Engineer: The target is a bacterial antibiotic biosynthesis monooxygenase: MNDGTESPFRDLGLNGRKSKAPLGIGVLEVAILNVKAGLSADFEKAFNEAQKIISSMDGYISHQLKKCIEEADKYILLVNWETLEAHTEGFRGSEAYQDWKKLLHHFYDPFPTVEHYITP

The starting nanobody, numbered sequentially along its chain, is: QVQLVESGGGLVQAGGSLRLSCAASGFDIDVWRMEWYRQAPGKEREGVALIYPGGHGTRYADSVKGRFTISRDNAKNTVYLQMNSLKPEDTAVYYCNVLGGQFGNNLGGYWGQGTQVTVSA

Co-folded model of the target and the binder:
């Protein structure tokens, strides 16, 4: 099972303004999504349902889906996670991830590369 | 610009109930994890409950499980904490919080001013 540090809550220290924990916000997941031509409206409807899945996962903070102005059928998905492992092990290892794949993965051509970013 | 305002605190006898509200402005809560923390005098601020935007997405500190329920109403941009079977140990200032990831606040996001809950024996 998980170690004793798996509380979903941050340790904020006395008065909530100080902590031994590092400052900074976790990890930003970034995916550029190329949706098959003509399927963007269907993709957006599917995403409205799929976002309920990812936004229920332990370690999720927030997300945005944005549409590219310059190129049709192109989006960026941004997801803030507490840790890399919340996405790569928690979400990607969950049964819920299979439902995510069923809803969305058939829309992509090519399949996206997913990258993760932190504050430098 | 981002603001969280807690309300609903007060004095209640042990065994009683209170419902706290956290009204958010300056952003839409519908895609954000929202949290309640509390702080008793001389103690560290501790997590109480959190709610994810997705279904079935609530978590609780062990000390409040079964007694407290967090909920959200996205249309009112408000998060609630229903507190039942209150104990003197629940006496604290209760704070609402949103993590400031894309908002750029790196010290734990945005906090409300807090609302006092006092539970008498």
């Amino acid at each position: 099972m998980n170690d004793g540090t798996e509380s979903p809550f941050r340790d904020l220290g006395l008065n909530g303004r100080k902590s031994k924990a590092p400052l900074g916000i976790g990890v930003l997941e970034v995916a550029i999504l190329n949706v098959k031509a003509g399927l963007s409206a269907d993709f957006e409807k599917a995403f409205n349902e799929a976002q309920k899945i990812i936004s229920s996962m332990d370690g999720y903070i927030s997300h945005q889906l944005k549409k590219c102005i310059e190129e049709a059928d192109k989006y960026i998905l941004l997801v803030n996670w507490e840790t890399l492992e919340a996405h790569t092990e928690g979400f990607r290892g969950s049964e819920a991830y299979q439902d995510w794949k069923k809803l969305l993965h058939h829309f992509y051509d090519p399949f996206p590369t997913v990258e993760h970013y932190i504050t430098p | 610009q981002v603001q969280l305002v807690e309300s609903g605190g007060g004095l209640v006898q042990a065994g009683g109930s209170l419902r706290l509200s956290c009204a958010a402005s300056g952003f839409d809560i519908d895609v954000w994890r929202m949290e309640w923390y509390r702080q008793a005098p001389g103690k560290e601020r501790e997590g109480v409950a959190l709610i994810y935007p997705g279904g079935h997405g609530t978590r609780y500190a062990d000390s409040v499980k079964g007694r407290f329920t967090i909920s959200r109403d996205n249309a009112k941009n408000t998060v609630y904490l229903q507190m039942n079977s209150l104990k003197p140990e629940d006496t604290a200032v209760y704070y609402c919080n949103v993590l400031g990831g894309q908002f750029g606040n790196n010290l734990g996001g945005y906090w409300g001013q807090g609302t006092q809950v006092t539970v008498s024996a």

Analyst: Every structure and binding outcome here is a computed prediction, not a measurement.

Engineer: Does N106W, in CDR3, leave binding intact?

Analyst: Yes, predicted binding is essentially untouched. Neither asparagine nor tryptophan makes steady contact with the target, so the larger ring seems to have nothing to grip. The starting design remains the reference.

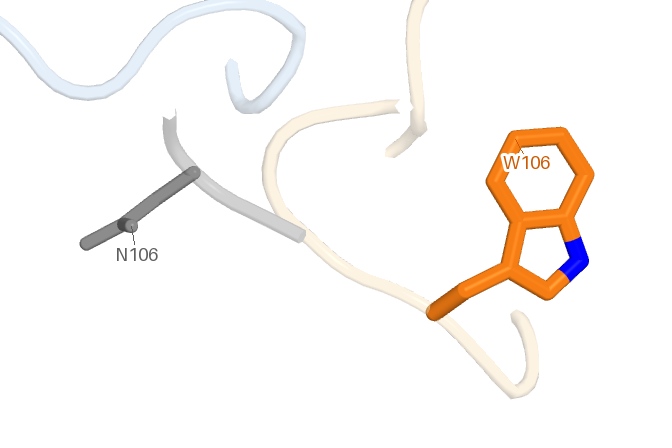
N106W on the new pose, with no target residue close enough to draw; close-ups show old side chains gray, new ones orange and target residues blue. Each close-up shows one of several predicted models, with close polar atoms joined by dashes; a bond that most other predictions lack is treated as absent in the text.

Engineer: Does combining framework G47F, CDR2 G55K and CDR3 G100Y gain or lose affinity?

Analyst: It is predicted to lose a great deal. These glycines graze the target's Phe9, Ser56 and Ile25, respectively, and the variant has no reliable pose. Added bulk may crowd the interface, but no single mutation can be blamed.

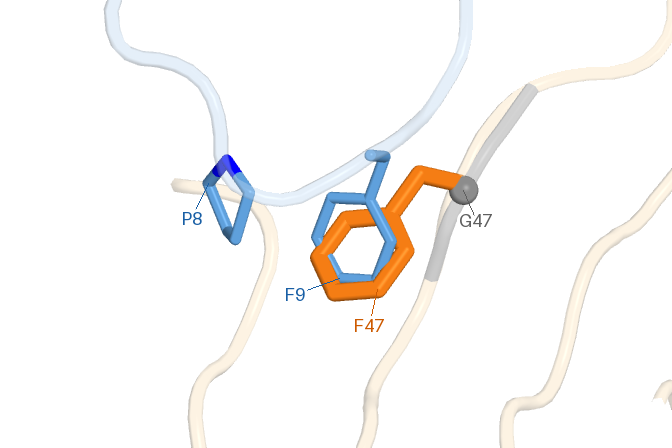
G47F laid onto the earlier pose, beside target Pro8 and Phe9.

Engineer: Is L50Y bad news for binding?

Analyst: Yes, predicted binding suffers badly. Leu50 in CDR2 rests against Pro8 and Phe9, a nonpolar patch on a target loop. With tyrosine, the binder cannot be placed confidently, suggesting that this patch suits leucine's size and shape better.

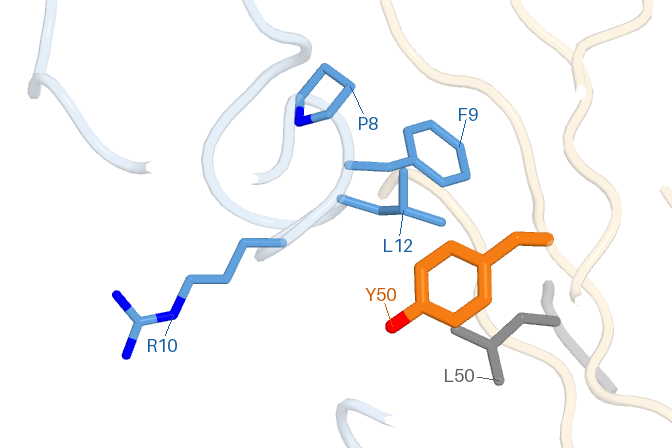
L50Y with target Pro8, Phe9, Arg10 and Leu12.

Engineer: What's your verdict on G54S: help, hindrance or neither?

Analyst: A hindrance, by prediction. The backbone of CDR2's Gly54 hydrogen-bonds to Ser55 in a target helix. Serine loses that bonding and only brushes the helix, although the binder's Phe103 gains contact with target Leu78. Having no side chain probably lets glycine approach closely enough.

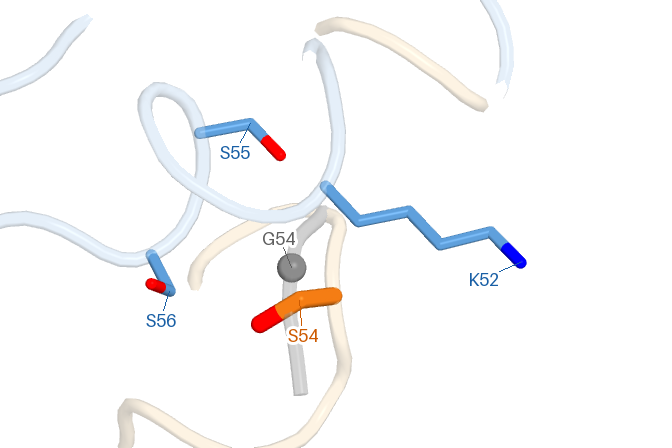
G54S with target Lys52, Ser55 and Ser56.

Engineer: Is L50Y harmful or helpful when joined by N97E and G100W in CDR3?

Analyst: The combination is predicted to be very harmful. In the reference, Asn97 hydrogen-bonds to target Arg10 and Gly100 skims target Ile25, but this variant has no dependable pose. L50Y is damaging alone, so we learn only that the other two don't rescue it.

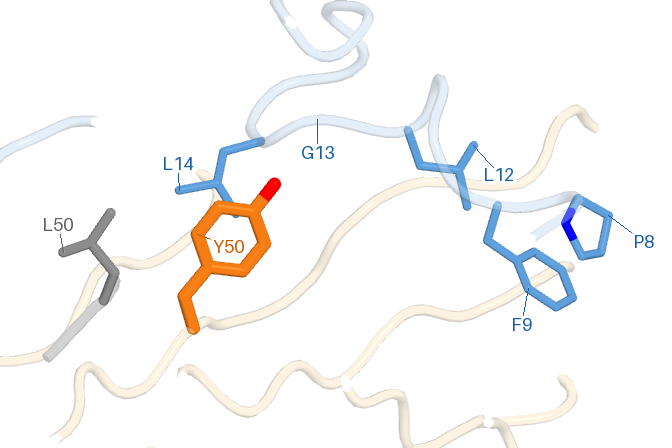
L50Y with target Pro8, Phe9, Leu12, Gly13 and Leu14.

Engineer: Does the variant with L50V, G54R and N106G enhance binding?

Analyst: No, it sharply reduces predicted binding, and no convincing pose emerges. Valine may fall short of the target's Pro8 and Phe9, while arginine may obstruct the backbone's approach to target Ser55. Neither effect is isolated, so the reference stands without a clear culprit.

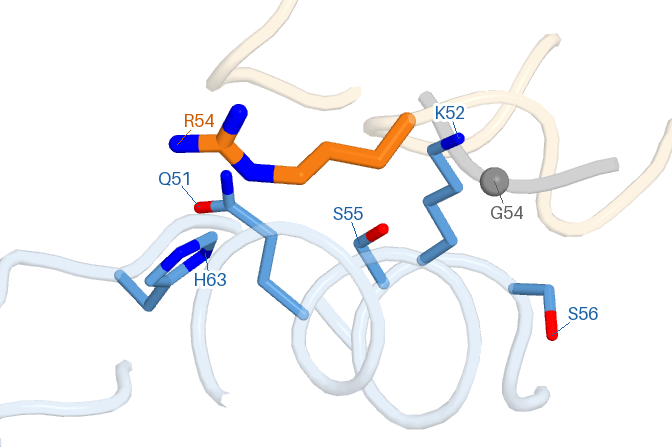
G54R laid onto the earlier pose, near target Lys52, Ser55, Ser56 and His63.

Engineer: Does L99P leave binding intact?

Analyst: Yes, and it improves predicted binding. Proline keeps this CDR3 position against the target's Arg10 and Ile61. The binder's Tyr37 loses its hydrogen bond to Arg10, and its Arg33 loses packing against target Glu82, so contacts don't explain the gain. Proline may stiffen the loop in a useful shape. This variant becomes the reference.

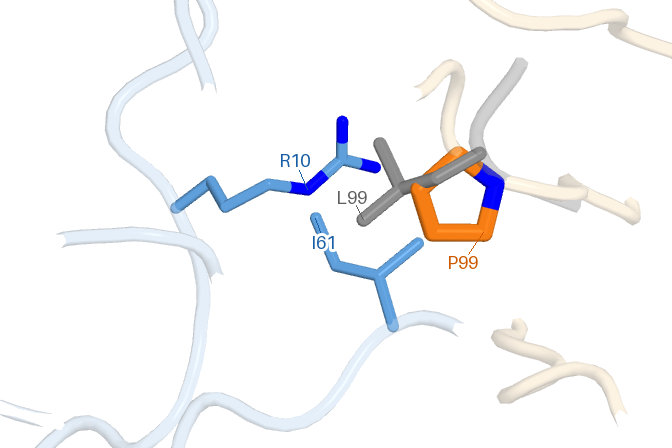
L99P with target Arg10 and Ile61.

Engineer: Do Y52R, Q102S and F103G together gain or lose affinity?

Analyst: They lose predicted affinity, and the pose shifts. CDR2's Tyr52 lies against target Ser56, Met57, Asp58 and Tyr60 and hydrogen-bonds to the Gly59 backbone. Arginine covers less of that stretch, though it forms a salt bridge with Asp58.

In CDR3, serine and glycine give up the packing of Gln102 and Phe103 against target Leu28 and nearby residues, along with Gln102's hydrogen bonds. Gains at the binder's Val31 and Arg33 apparently don't compensate, but the blame can't be divided.

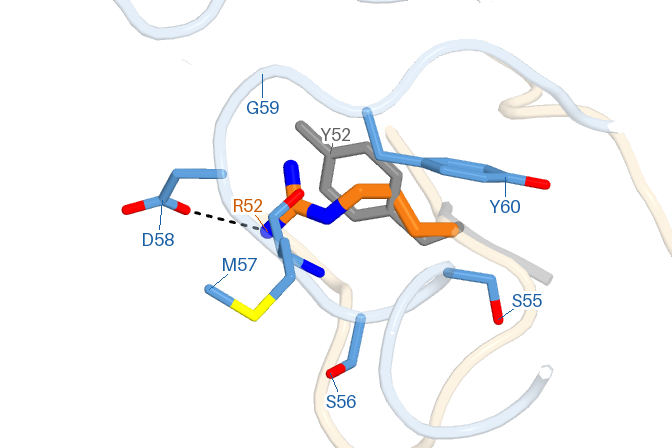
Y52R with the target stretch from Ser55 to Tyr60.

Engineer: Is L107E bad news?

Analyst: No, good news: predicted binding rises. Leu107 in CDR3 only grazes target Gly24, and glutamate has no lasting contact, though the binder's Arg33 regains its packing against target Glu82. The cause is unclear, but a largely exposed position may suit a charged side chain. L107E joins L99P in the reference.

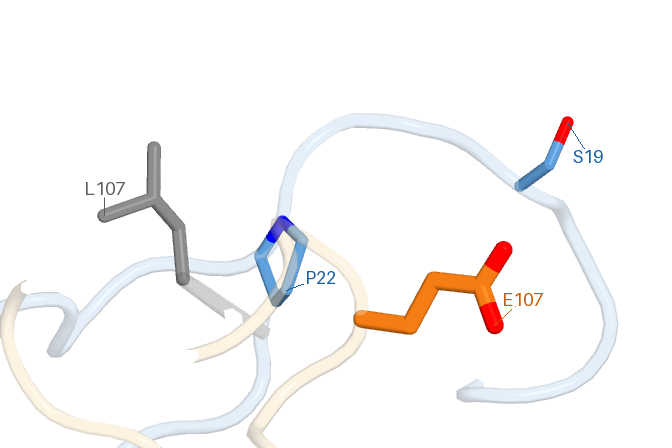
L107E on the new pose, near target Ser19 and Pro22.

Engineer: What's the verdict on Q102E?

Analyst: A predicted hindrance. Glutamate keeps hydrogen bonding to the target's Asn80 and Thr119, but loses the bond to the Gly26 backbone and the packing against Val27 and Leu28. Unlike glutamine's side chain, a carboxylate cannot donate hydrogen bonds, and its charge probably sits poorly beside this nonpolar strand.

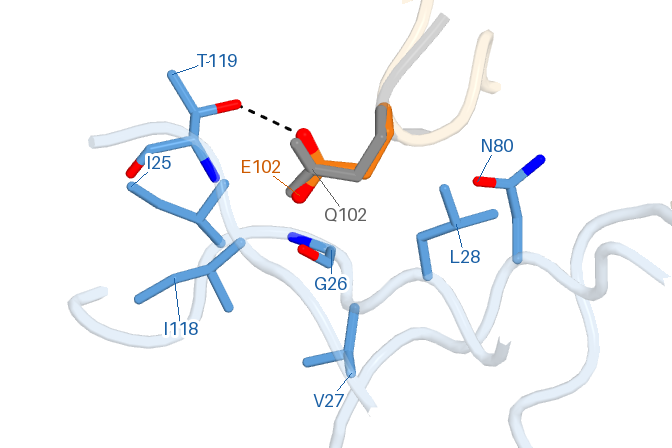
Q102E with target Gly26, Val27, Leu28, Asn80, Ile118 and Thr119.

Engineer: Is framework A49Y harmful or helpful to the complex?

Analyst: Very harmful, in the prediction. Both residues only brush target Phe9. The binder's Arg45 gains contact with target Leu12, while its Tyr52 loses packing against target Asp58. These small changes hardly explain the drop, though a large ring here might disturb the framework supporting CDR2.

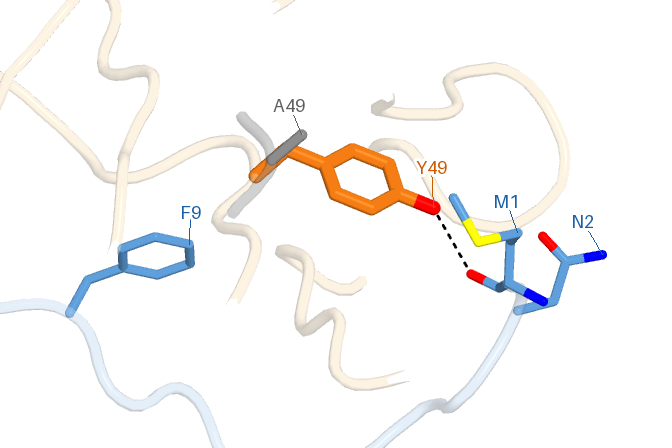
A49Y with target Met1, Asn2 and Phe9.

Engineer: Does L50F enhance binding?

Analyst: No, it greatly reduces predicted binding. Phenylalanine still meets the target's Pro8 and Phe9, and the binder's Val31 gains a backbone hydrogen bond with target His63, but Tyr52 again loses its packing on Asp58. Since phenylalanine and tyrosine both fare badly, the likely problem is shape, not just tyrosine's hydroxyl.

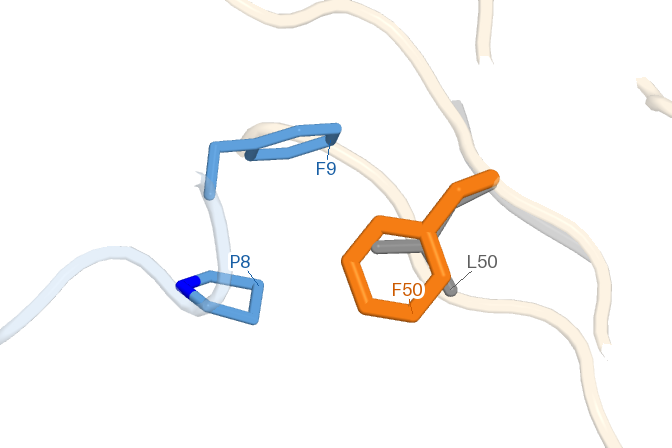
L50F with target Pro8 and Phe9.

Engineer: Do D30S in CDR1, plus G104T and G108S in CDR3, leave binding intact?

Analyst: Yes, and they improve predicted binding. Position 30 has no steady contact either way. Thr104 newly skims the target's Ser62, Gln64 and Asn80, while Ser108 gives up glycine's backbone hydrogen bond to target Arg10.

Nearby, the binder's Gln102 gains a hydrogen bond to the backbone of target Tyr117, and the Phe103 backbone gains one to target Gln64. Replacing flexible glycines may settle CDR3 against these strands, though no single mutation can take credit. All three enter the reference.

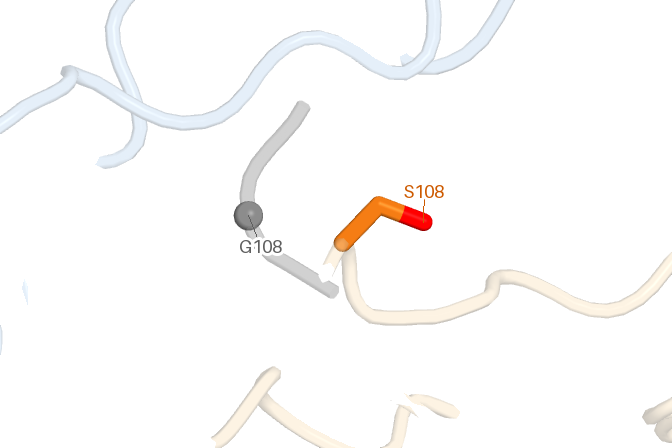
G108S on the new pose, with no target residue close enough to draw.

Engineer: Does framework V48D gain or lose affinity?

Analyst: Neither gain nor loss is predicted. Valine's faint contact with target Phe9 disappears, the pose shifts, and the binder's Tyr37 and Trp111 come off target Leu12. The contacts don't explain why this costs so little. The reference is unchanged.

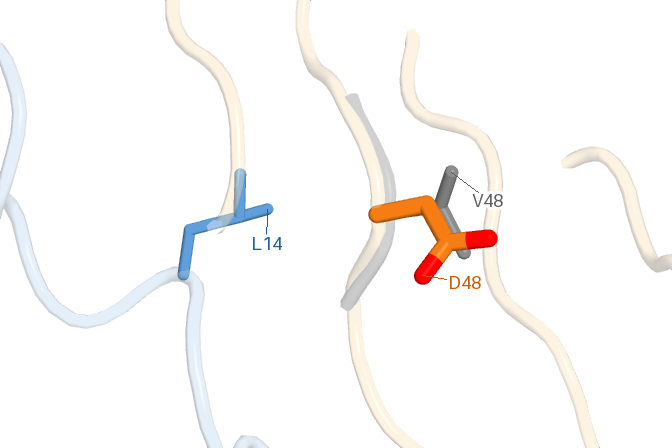
V48D on the new pose, near target Leu14.

Engineer: Is Q102Y bad news?

Analyst: No, the prediction is neutral. Tyrosine keeps the packing against target Leu28 and the backbone bond to Asn80. It trades the Tyr117 hydrogen bond for bonds to Gly26 and Thr119, and also lies against Gly26 and Val27. Unlike glutamate, it is uncharged and still covers Leu28, which may explain its tolerance. The reference keeps glutamine.

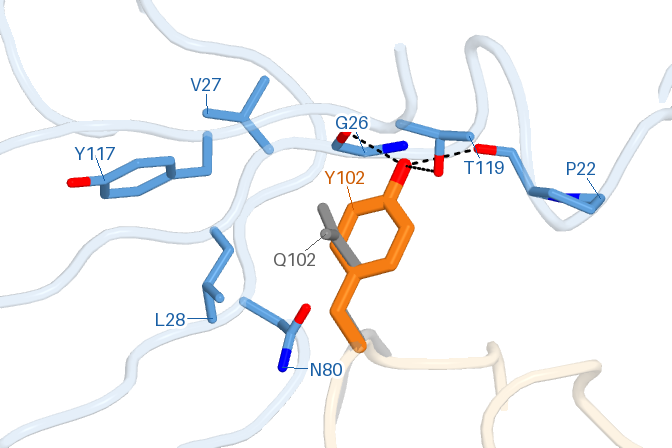
Q102Y with target Gly26, Val27, Leu28, Asn80, Tyr117 and Thr119.

Engineer: Is G101M a help, a hindrance or neither?

Analyst: A major hindrance to predicted binding. Gly101 in CDR3 just reaches target Asn80, and methionine makes no steady contact. The binder also loses the hydrogen bonds from Gln102 to Tyr117 and Phe103 to Gln64, plus Tyr52's packing on Asp58. Glycine probably permits a loop shape that positions its neighbors.

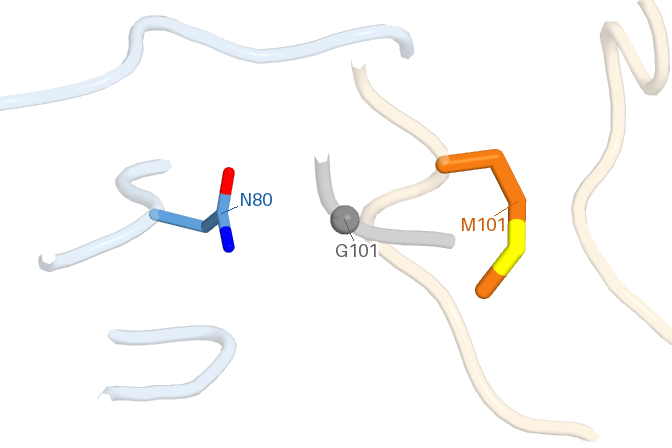
G101M with target Asn80.

Engineer: Are L50M, G54D and G55H together harmful or helpful?

Analyst: Very harmful, as modelled. Methionine still meets the target's Pro8 and Phe9, but aspartate loses the backbone bonding to Ser55, and histidine loses glycine's light contact with Lys52 and Ser56. The binder's Tyr52 packing on Asp58 and Gln102 bond to Tyr117 also go. The loss at position 54 echoes G54S, although the three effects can't be separated.

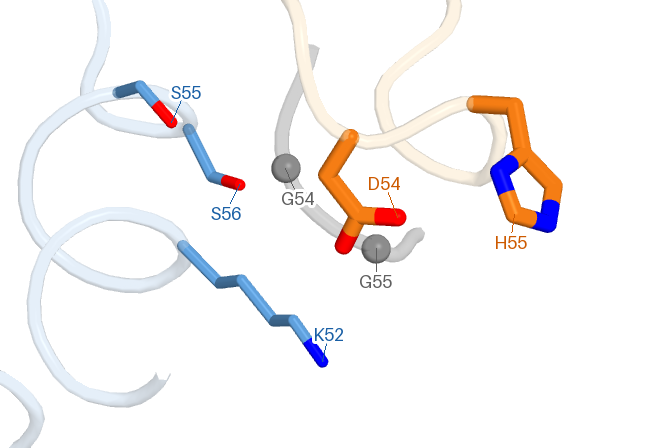
G54D and G55H with target Lys52, Ser55 and Ser56.

Engineer: Which design is best overall?

Analyst: The reference carrying D30S, L99P, G104T, L107E and G108S. It has a confidently modelled interface and is predicted to bind far better than the start: QVQLVESGGGLVQAGGSLRLSCAASGFDISVWRMEWYRQAPGKEREGVALIYPGGHGTRYADSVKGRFTISRDNAKNTVYLQMNSLKPEDTAVYYCNVPGGQFTNNESGYWGQGTQVTVSA

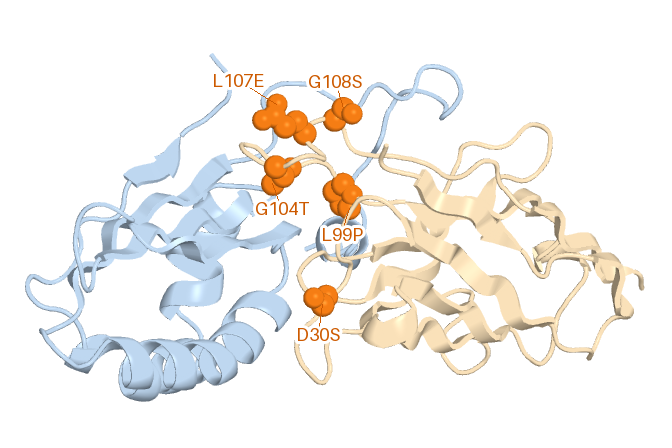
The final complex, with the target pale blue, the binder pale orange and side chains that differ from the start as orange spheres.

Engineer: What does this target want from a binder?

Analyst: The predictions favor keeping the central contacts. In CDR1, Val31, Trp32 and Arg33 meet the target from Tyr60 to His63, with Arg33's positive charge pairing with Glu82, though none of the three is varied. In CDR2, they favor leucine at 50 against target Pro8 and Phe9, and glycine at 54 against Ser55. Tyr52 covers the target surface around Asp58, with which the binder's Arg59 forms a salt bridge. Aromatic Tyr37 and Trp111 in the framework cover target Leu12.

In CDR3, they favor proline at 99, glycine at 101, and an uncharged residue at 102 that covers target Leu28 and can hydrogen-bond, such as glutamine or tyrosine. Phe103 supplies nonpolar contact with target Leu28 and Leu78. Glutamate suits position 107, and Ser30, Thr104 and Ser108 are favored as a group.

They disfavor aromatic rings at 49 and 50, side chains at 54, bulk at 101 and negative charge at 102. The predicted gains come mostly from residues with little direct contact, perhaps by shaping CDR3 around the contacts it already has.